Point mutations in a minibinder designed against the plant protein AT3g17020

Target sequence (AT3g17020/K14A17_14): MAESGGRRIGVAVDFSDCSKKALSWAIDNVVRDGDHLILITIAHDMNYEEGEMQLWETVGSPFIPMSEFSDAAVMKKYALKPDAETLDIVNTAARKKTITVVMKIYWGDPREKICAAAEQIPLSSLVMGNRGLGGLKRMIMGSVSNHVVNNVACPVTVVKAHI

Starting sequence of the 92-residue minibinder: MKELIELKRRFVAVRKNPDATNEERVAMAREVLDEVLRLMREQKKAKPSAKLDSHKAYVEAVFDDIILDLEKHGLEAEAKEFIAEVEEVKAQ

Predicted complex (target, then binder):
């Protein structure tokens, strides 16, 4: 990930329908040849041995290349498995565009960790979905996206899944 | 692994210090890198296990973190040197 060329486009992914729509939207409307597409995944808790939890809480995962995050045996150490549709979206994008796709997993509060990722990587821009679009008659902005929009320095696009 | 965890804590303190000079950032990153390299060499000799696999991933994540910090502060020449050192160890 130390390559100096290209933009670093982050997409927050939790493998929900909302995040998959945001990912597809980012690929179609933001991502260009030469970009790094960085899937930012926030896991809640890894109820592992105390020592193992300490390892992940402070640094997150390494940048995980697409060949590895597609492999369930490799991903077992992170207790995380991208769903088949998410893998299909990124594989299709990689066939159609000249891009580098990686995943970085953080453990903890998504409000804090997404902001940290945007600063530390750093991201050129961030795309994320809108949570809270259930059967309610009005749009409800999720607390995570609201926090992120107000606290990161890079451009943020919140993709609403109202259609 | 205990030594790398402590070095990472010290690295984070330097990263968060607004008064840290680029010389101090490189020096701290060098301390972390030297332990990363030592661990990578040891881990190449070790018997495969799930615990070793997790430890290798942590070592890689720490390395990524120090490279990102160097690049963020315009220290790309130093970052490239560190990357070359890691690649050399991986190729052995």
């Amino acid at each position: 990930m130390a390559e100096s060329g290209g933009r670093r486009i982050g997409v927050a992914v939790d493998f929900s329908d909302c995040s998959k729509k945001a990912l597809s939207w980012a690929i179609d409307n933001v991502v260009r040849d030469g970009d790094h597409l960085i899937l930012i995944t926030i896991a809640h808790d890894m109820n592992y041995e105390e020592g193992e939890m300490q390892l992940w809480e402070t640094v997150g995962s390494p940048f995980i290349p697409m060949s590895e995050f597609s492999d369930a045996a490799v991903m077992k150490k992170y207790a995380l498995k991208p769903d088949a549709e998410t893998l299909d979206i990124v594989n299709t994008a990689a066939r159609k565009k000249t891009i580098t796709v990686v995943m970085k997993i953080y453990w903890g509060d998504p409000r804090e960790k997404i902001c940290a990722a945007a600063e530390q990587i750093p991201l050129s821009s961030l795309v994320m979905g809108n949570r809270g679009l259930g059967g309610l008659k009005r749009m409800i902005m999720g607390s995570v996206s609201n926090h992120v929009v107000n606290n990161v320095a890079c451009p943020v696009t919140v993709v609403k899944a109202h259609i | 692994m205990k030594e790398l965890i402590e070095l990472k804590r010290r690295f984070v303190a330097v990263r968060k210090n607004p008064d840290a000079t680029n010389e101090e950032r490189v020096a701290m990153a060098r301390e972390v890198l030297d332990e990363v390299l030592r661990l990578m060499r040891e881990q190449k000799k070790a018997k495969p296990s799930a615990k070793l696999d997790s430890h290798k991933a942590y070592v890689e994540a720490v390395f990524d973190d120090i490279i990102l910090d160097l690049e963020k502060h315009g220290l790309e020449a130093e970052a490239k040197e560190f990357i070359a050192e890691v690649e050399e160890v991986k190729a052995q």

The site centered on a target loop running from Glu57 to Phe63, with Leu55, Trp56, Lys77, Tyr78, Gln120 and Ile121 contributed by nearby helices. The binder's third helix lay across this surface, supported by its first. All structures and binding effects described here were computed, and none is an experimental measurement.

The first step changed binder Asp53 to Pro in the third helix, where the aspartate rested against target Lys77 and formed a salt bridge with it. Judged against the starting design, the variant's predicted hold on the target was far looser. No reliable bound arrangement emerged. Proline lacks an amide hydrogen and restricts the backbone, so it may have distorted the helix.

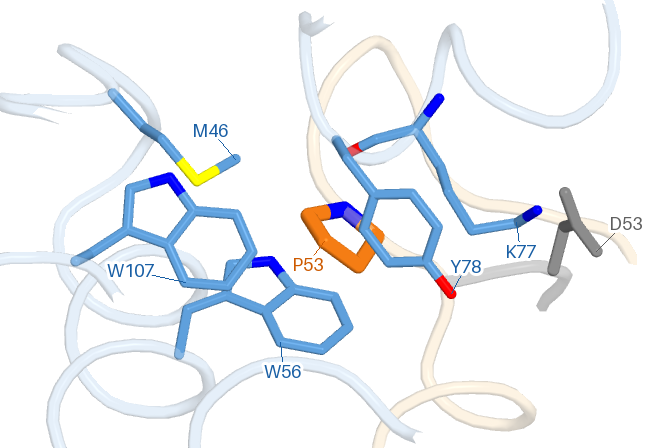
Asp53 to Pro, laid onto the earlier pose, with the old side chain gray, the new one orange and target residues including Trp56, Lys77 and Tyr78 blue. In every panel, a dashed line is a polar contact in that particular model; some don't hold up in repeat predictions, and the text doesn't count them.

Binder Ala61, which sat against Val59, Ser61 and Pro62 of the target loop, was next mutated to Thr. The modelled interface was much worse than that of the running best. The binder could not be placed with confidence, suggesting that a branched side chain did not fit so close to the loop.

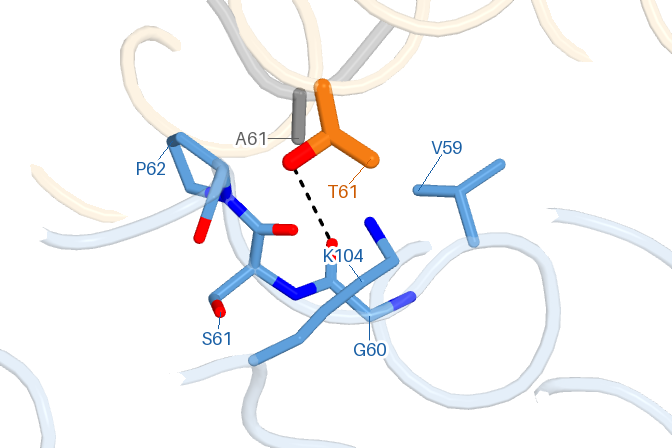
Ala61 to Thr, with target Val59, Gly60, Ser61 and Pro62.

Asp53 to Glu lengthened the binder side chain paired with target Lys77. The mutation was expected to make binding essentially no different, and it was not kept. Glutamate retained the salt bridge but not the packing against the lysine, and binder Ala57 lost contact with target Pro62. The position appeared to tolerate a longer polar residue.

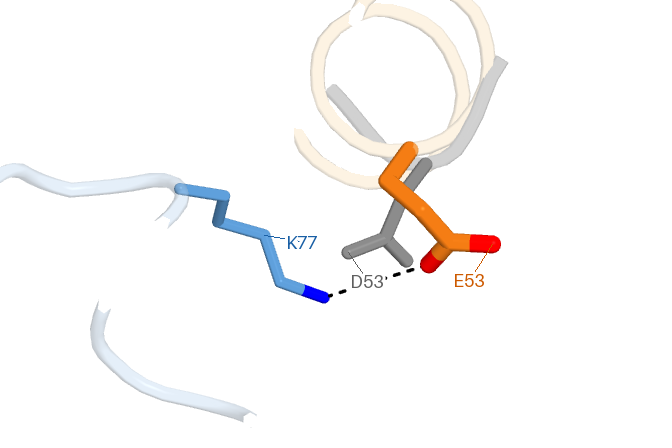
Asp53 to Glu beside target Lys77.

Glu60 to Lys reversed the charge of a binder residue lying against target Pro62. Compared with the running best, the computed hold was firmer, and Lys60 was carried forward. Lysine lay against the same proline, so the contacts did not explain the gain. Its longer aliphatic stem or its positive charge may have helped.

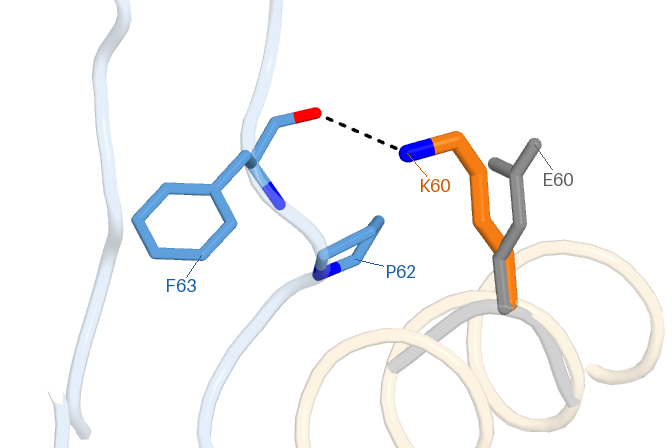
Glu60 to Lys near target Pro62 and Phe63.

Further along the third helix, Leu68 to Phe enlarged a side chain that met target Phe63 and Ile121. The predicted interface fell far below that of the running best. The variant had no dependable binding mode, perhaps because a rigid ring was too bulky for this hydrophobic patch.

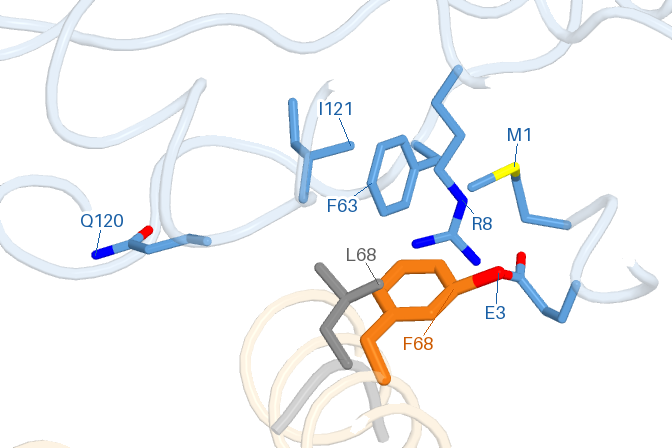
Leu68 to Phe among target Arg8, Phe63, Gln120 and Ile121.

Tyr58 to Phe removed the hydroxyl from a binder ring that, in the running best, contacted target Leu55, Trp56 and Val59. The change was predicted to weaken binding. Phenylalanine kept Leu55 and Trp56 but lost Val59, and binder Arg15 parted from target Gln120. The hydroxyl may have supplied the reach needed to meet the loop.

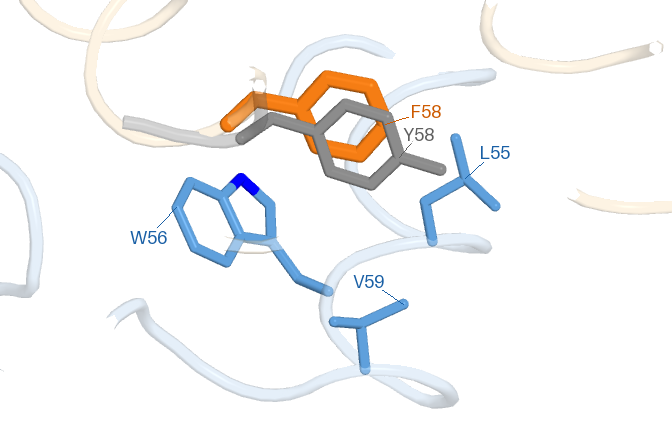
Tyr58 to Phe, with target Leu55, Trp56 and Val59.

Binder Lys72, which donated a hydrogen bond to the backbone of target Glu119, was then changed to Arg. The modelled hold was looser than that of the running best. Arginine leaned on target Pro122 and gave up the hydrogen bond, possibly because its broad guanidinium group could not adopt the same geometry.

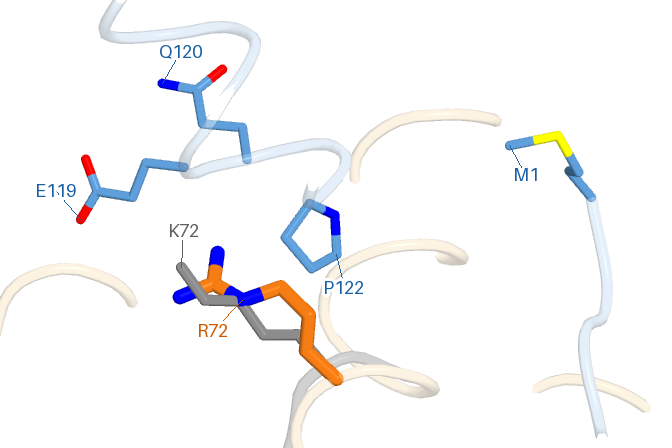
Lys72 to Arg near target Glu119, Gln120 and Pro122.

Tyr58 to Arg put a flexible, charged residue where the binder's ring met target Leu55, Trp56 and Val59. The computed interface was worse than that of the running best. Arginine kept Leu55 and Trp56 and added packing and a salt bridge with target Glu52, while binder Ile5 reached target Gly51. As with phenylalanine, however, the Val59 contact disappeared, and the additions apparently did not compensate.

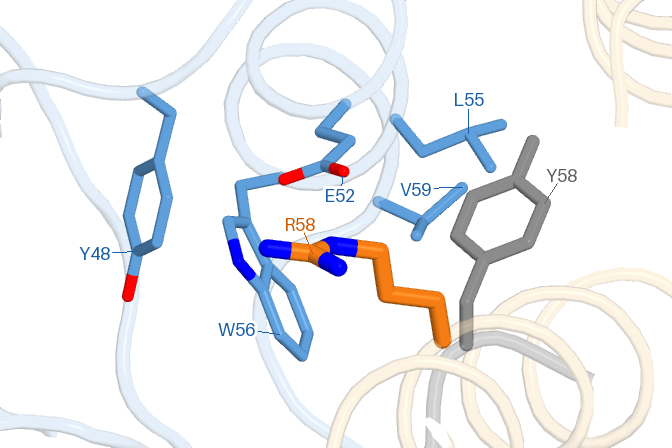
Tyr58 to Arg, with target Glu52, Leu55, Trp56 and Val59.

Ser54 to Phe replaced a small binder residue that only grazed target Glu52, Trp56 and Lys77. Predicted binding was about the same, so serine stayed. The ring settled against target Glu52, Leu55 and Trp56, and binder Asp64 gained contact with target Pro62. Meanwhile, binder Ala57 lost Pro62 and binder Tyr58 lost Trp56, so gains and losses may have cancelled.

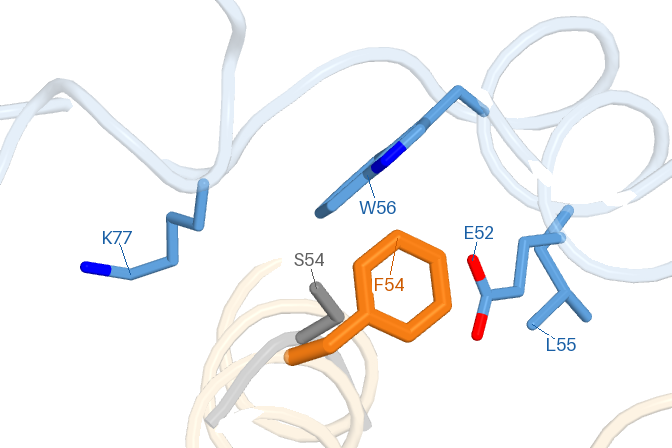
Ser54 to Phe among target Glu52, Leu55, Trp56 and Lys77.

Lys60 to Asn shortened the binder side chain resting on target Pro62. Relative to the running best, the expected hold was much looser. Asparagine scarcely reached the proline, suggesting that length mattered here. Its low helix propensity may have added to the cost.

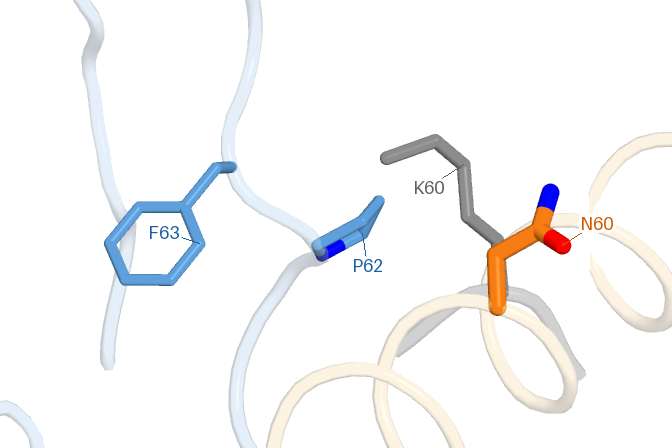
Lys60 to Asn near target Pro62 and Phe63.

Ala61 to Tyr introduced an aromatic ring where the binder met target Val59, Ser61 and Pro62. The predicted interface was far poorer than that of the running best. As with threonine, no convincing complex formed, consistent with room for little more than a methyl group.

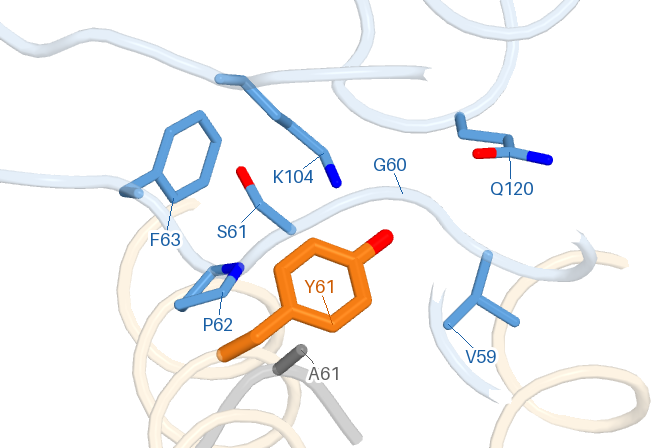
Ala61 to Tyr, with the target loop from Val59 to Phe63.

Binder Lys51, a third-helix residue in marginal contact with target Glu49, was mutated to Tyr. This was expected to make binding much weaker. The variant's placement on the target was uncertain, and the slight original contact did not account for so large an effect.

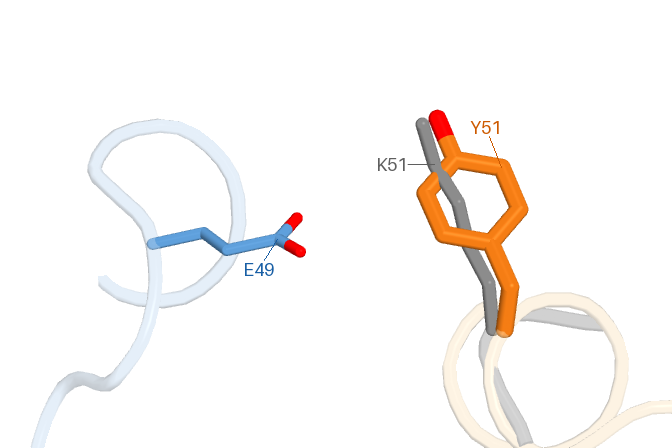
Lys51 to Tyr, laid onto the earlier pose, beside target Glu49.

Ala57 to Asp placed a charge at a binder position nestled against target Pro62, Lys77 and Tyr78. Judged against the running best, the computed hold was far looser. Aspartate contacted target Trp56 and Pro62 and formed a salt bridge with Lys77, and binder Ser54 gained a hydrogen bond to target Glu52. The Tyr78 contact was lost, as was the packing of binder Asp53 against Lys77 and of binder Ala61 against target Ser61. Crowding and partial burial of the carboxylate probably outweighed the new polar bonds.

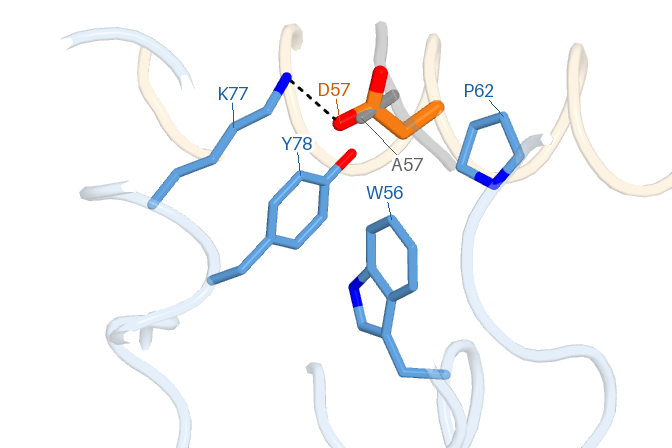
Ala57 to Asp among target Trp56, Pro62, Lys77 and Tyr78.

Ala57 to Val presented a branched, nonpolar side chain to the same target residues, Pro62, Lys77 and Tyr78. The modelled interface was much worse than that of the running best. Valine touched Trp56, Pro62 and Tyr78, but binder Asp53 separated from Lys77 and binder Arg15 from target Gln120. Together with the aspartate result, this pointed to size as the likely constraint.

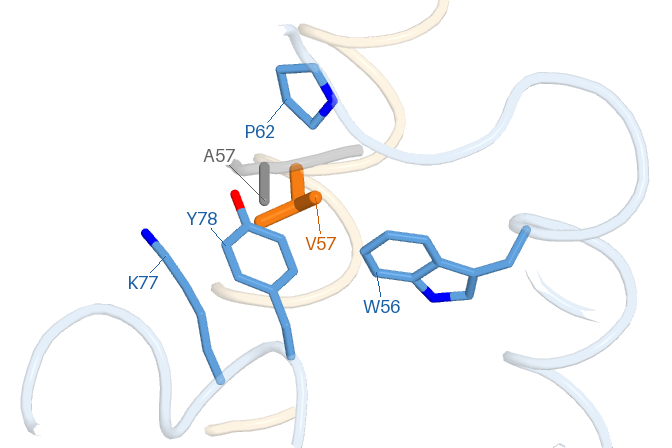
Ala57 to Val among target Trp56, Pro62, Lys77 and Tyr78.

Ser54 to Leu set an aliphatic side chain where the binder's serine lightly brushed target Glu52, Trp56 and Lys77. The mutation was predicted to tighten binding, and it joined Lys60 in the running best. Leucine packed against target Tyr48, Leu55 and Trp56. In the binder's first helix, Lys8 gained a hydrogen bond to the backbone of target Thr58, and Val12 met the same residue. Leucine seemed to fill this hydrophobic patch without displacing neighboring contacts as phenylalanine had.

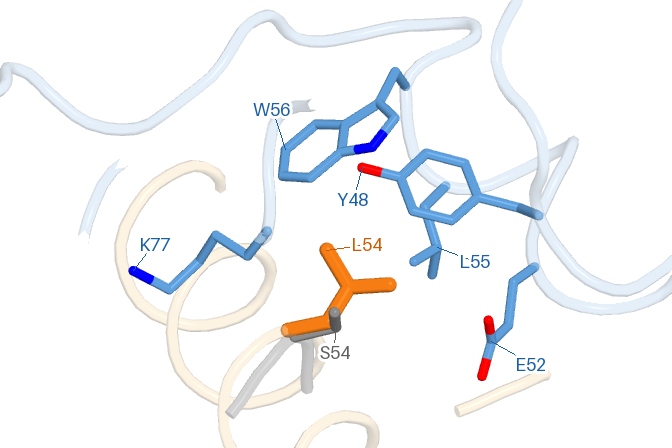
Ser54 to Leu, with target Tyr48, Glu52, Leu55 and Trp56.

Asp64 to Glu extended a binder residue that lay against target Phe63 and hydrogen-bonded to its backbone. The predicted hold was firmer than that of the running best, and Glu64 was retained. Glutamate preserved the hydrogen bond while its packing shifted to target Pro62. The extra methylene may have allowed a more comfortable approach to the loop backbone.

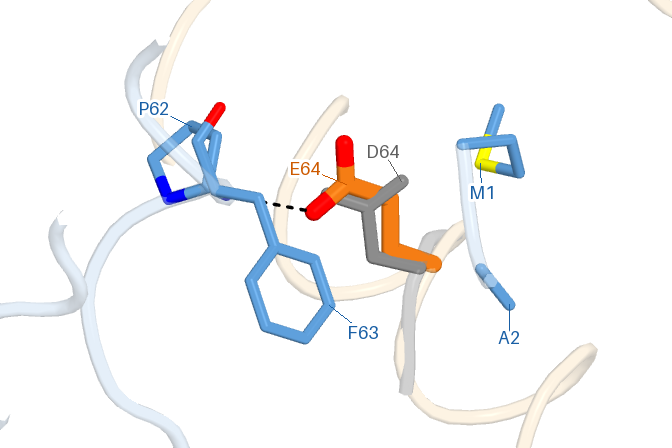
Asp64 to Glu near target Pro62 and Phe63.

Asp53 to Ser removed the binder charge that paired with target Lys77. The computed interface was about equal to that of the running best, which kept its aspartate. Serine formed a hydrogen bond with the lysine, suggesting that a neutral polar partner could stand in for the salt bridge.

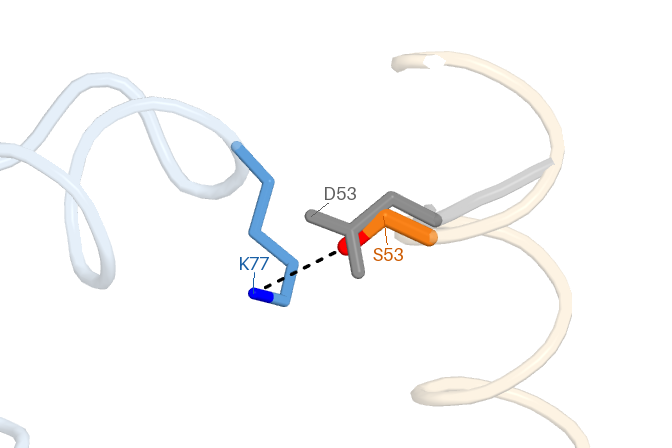
Asp53 to Ser beside target Lys77.

The best design overall combined Glu60 to Lys, Ser54 to Leu and Asp64 to Glu. Its interface was modelled with confidence, and its predicted binding ranked far above that of the starting design.

Final sequence: MKELIELKRRFVAVRKNPDATNEERVAMAREVLDEVLRLMREQKKAKPSAKLDLHKAYVKAVFEDIILDLEKHGLEAEAKEFIAEVEEVKAQ

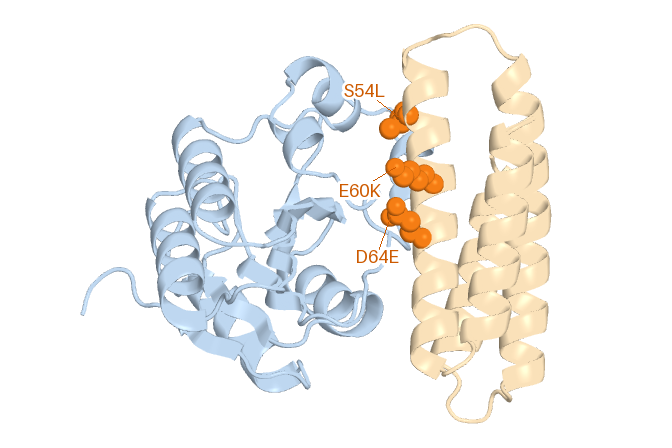
The final complex, with the target pale blue, the binder pale orange and the side chains that differ from the start as orange spheres.

The predictions favored a helix lying close along the target loop, with alanine at binder positions 57 and 61. Beside these, Leu54 and Tyr58 covered the hydrophobic surface around target Leu55 and Trp56, with the tyrosine also reaching Val59. Long side chains suited binder positions 60 and 64: lysine against target Pro62, and glutamate bonded to the backbone of target Phe63. Further along, the preferred binder residues were Leu68, against target Phe63 and Ile121, and Lys72, bonded to the backbone of target Glu119. Binder position 53 accepted aspartate, glutamate or serine as a partner for target Lys77.

On the binder, the predictions disfavored larger residues at 57 and 61, proline at 53, asparagine at 60, phenylalanine at 68, tyrosine at 51, arginine at 72, and phenylalanine or arginine at 58. A new salt bridge brought no predicted benefit when it came at the expense of existing packing.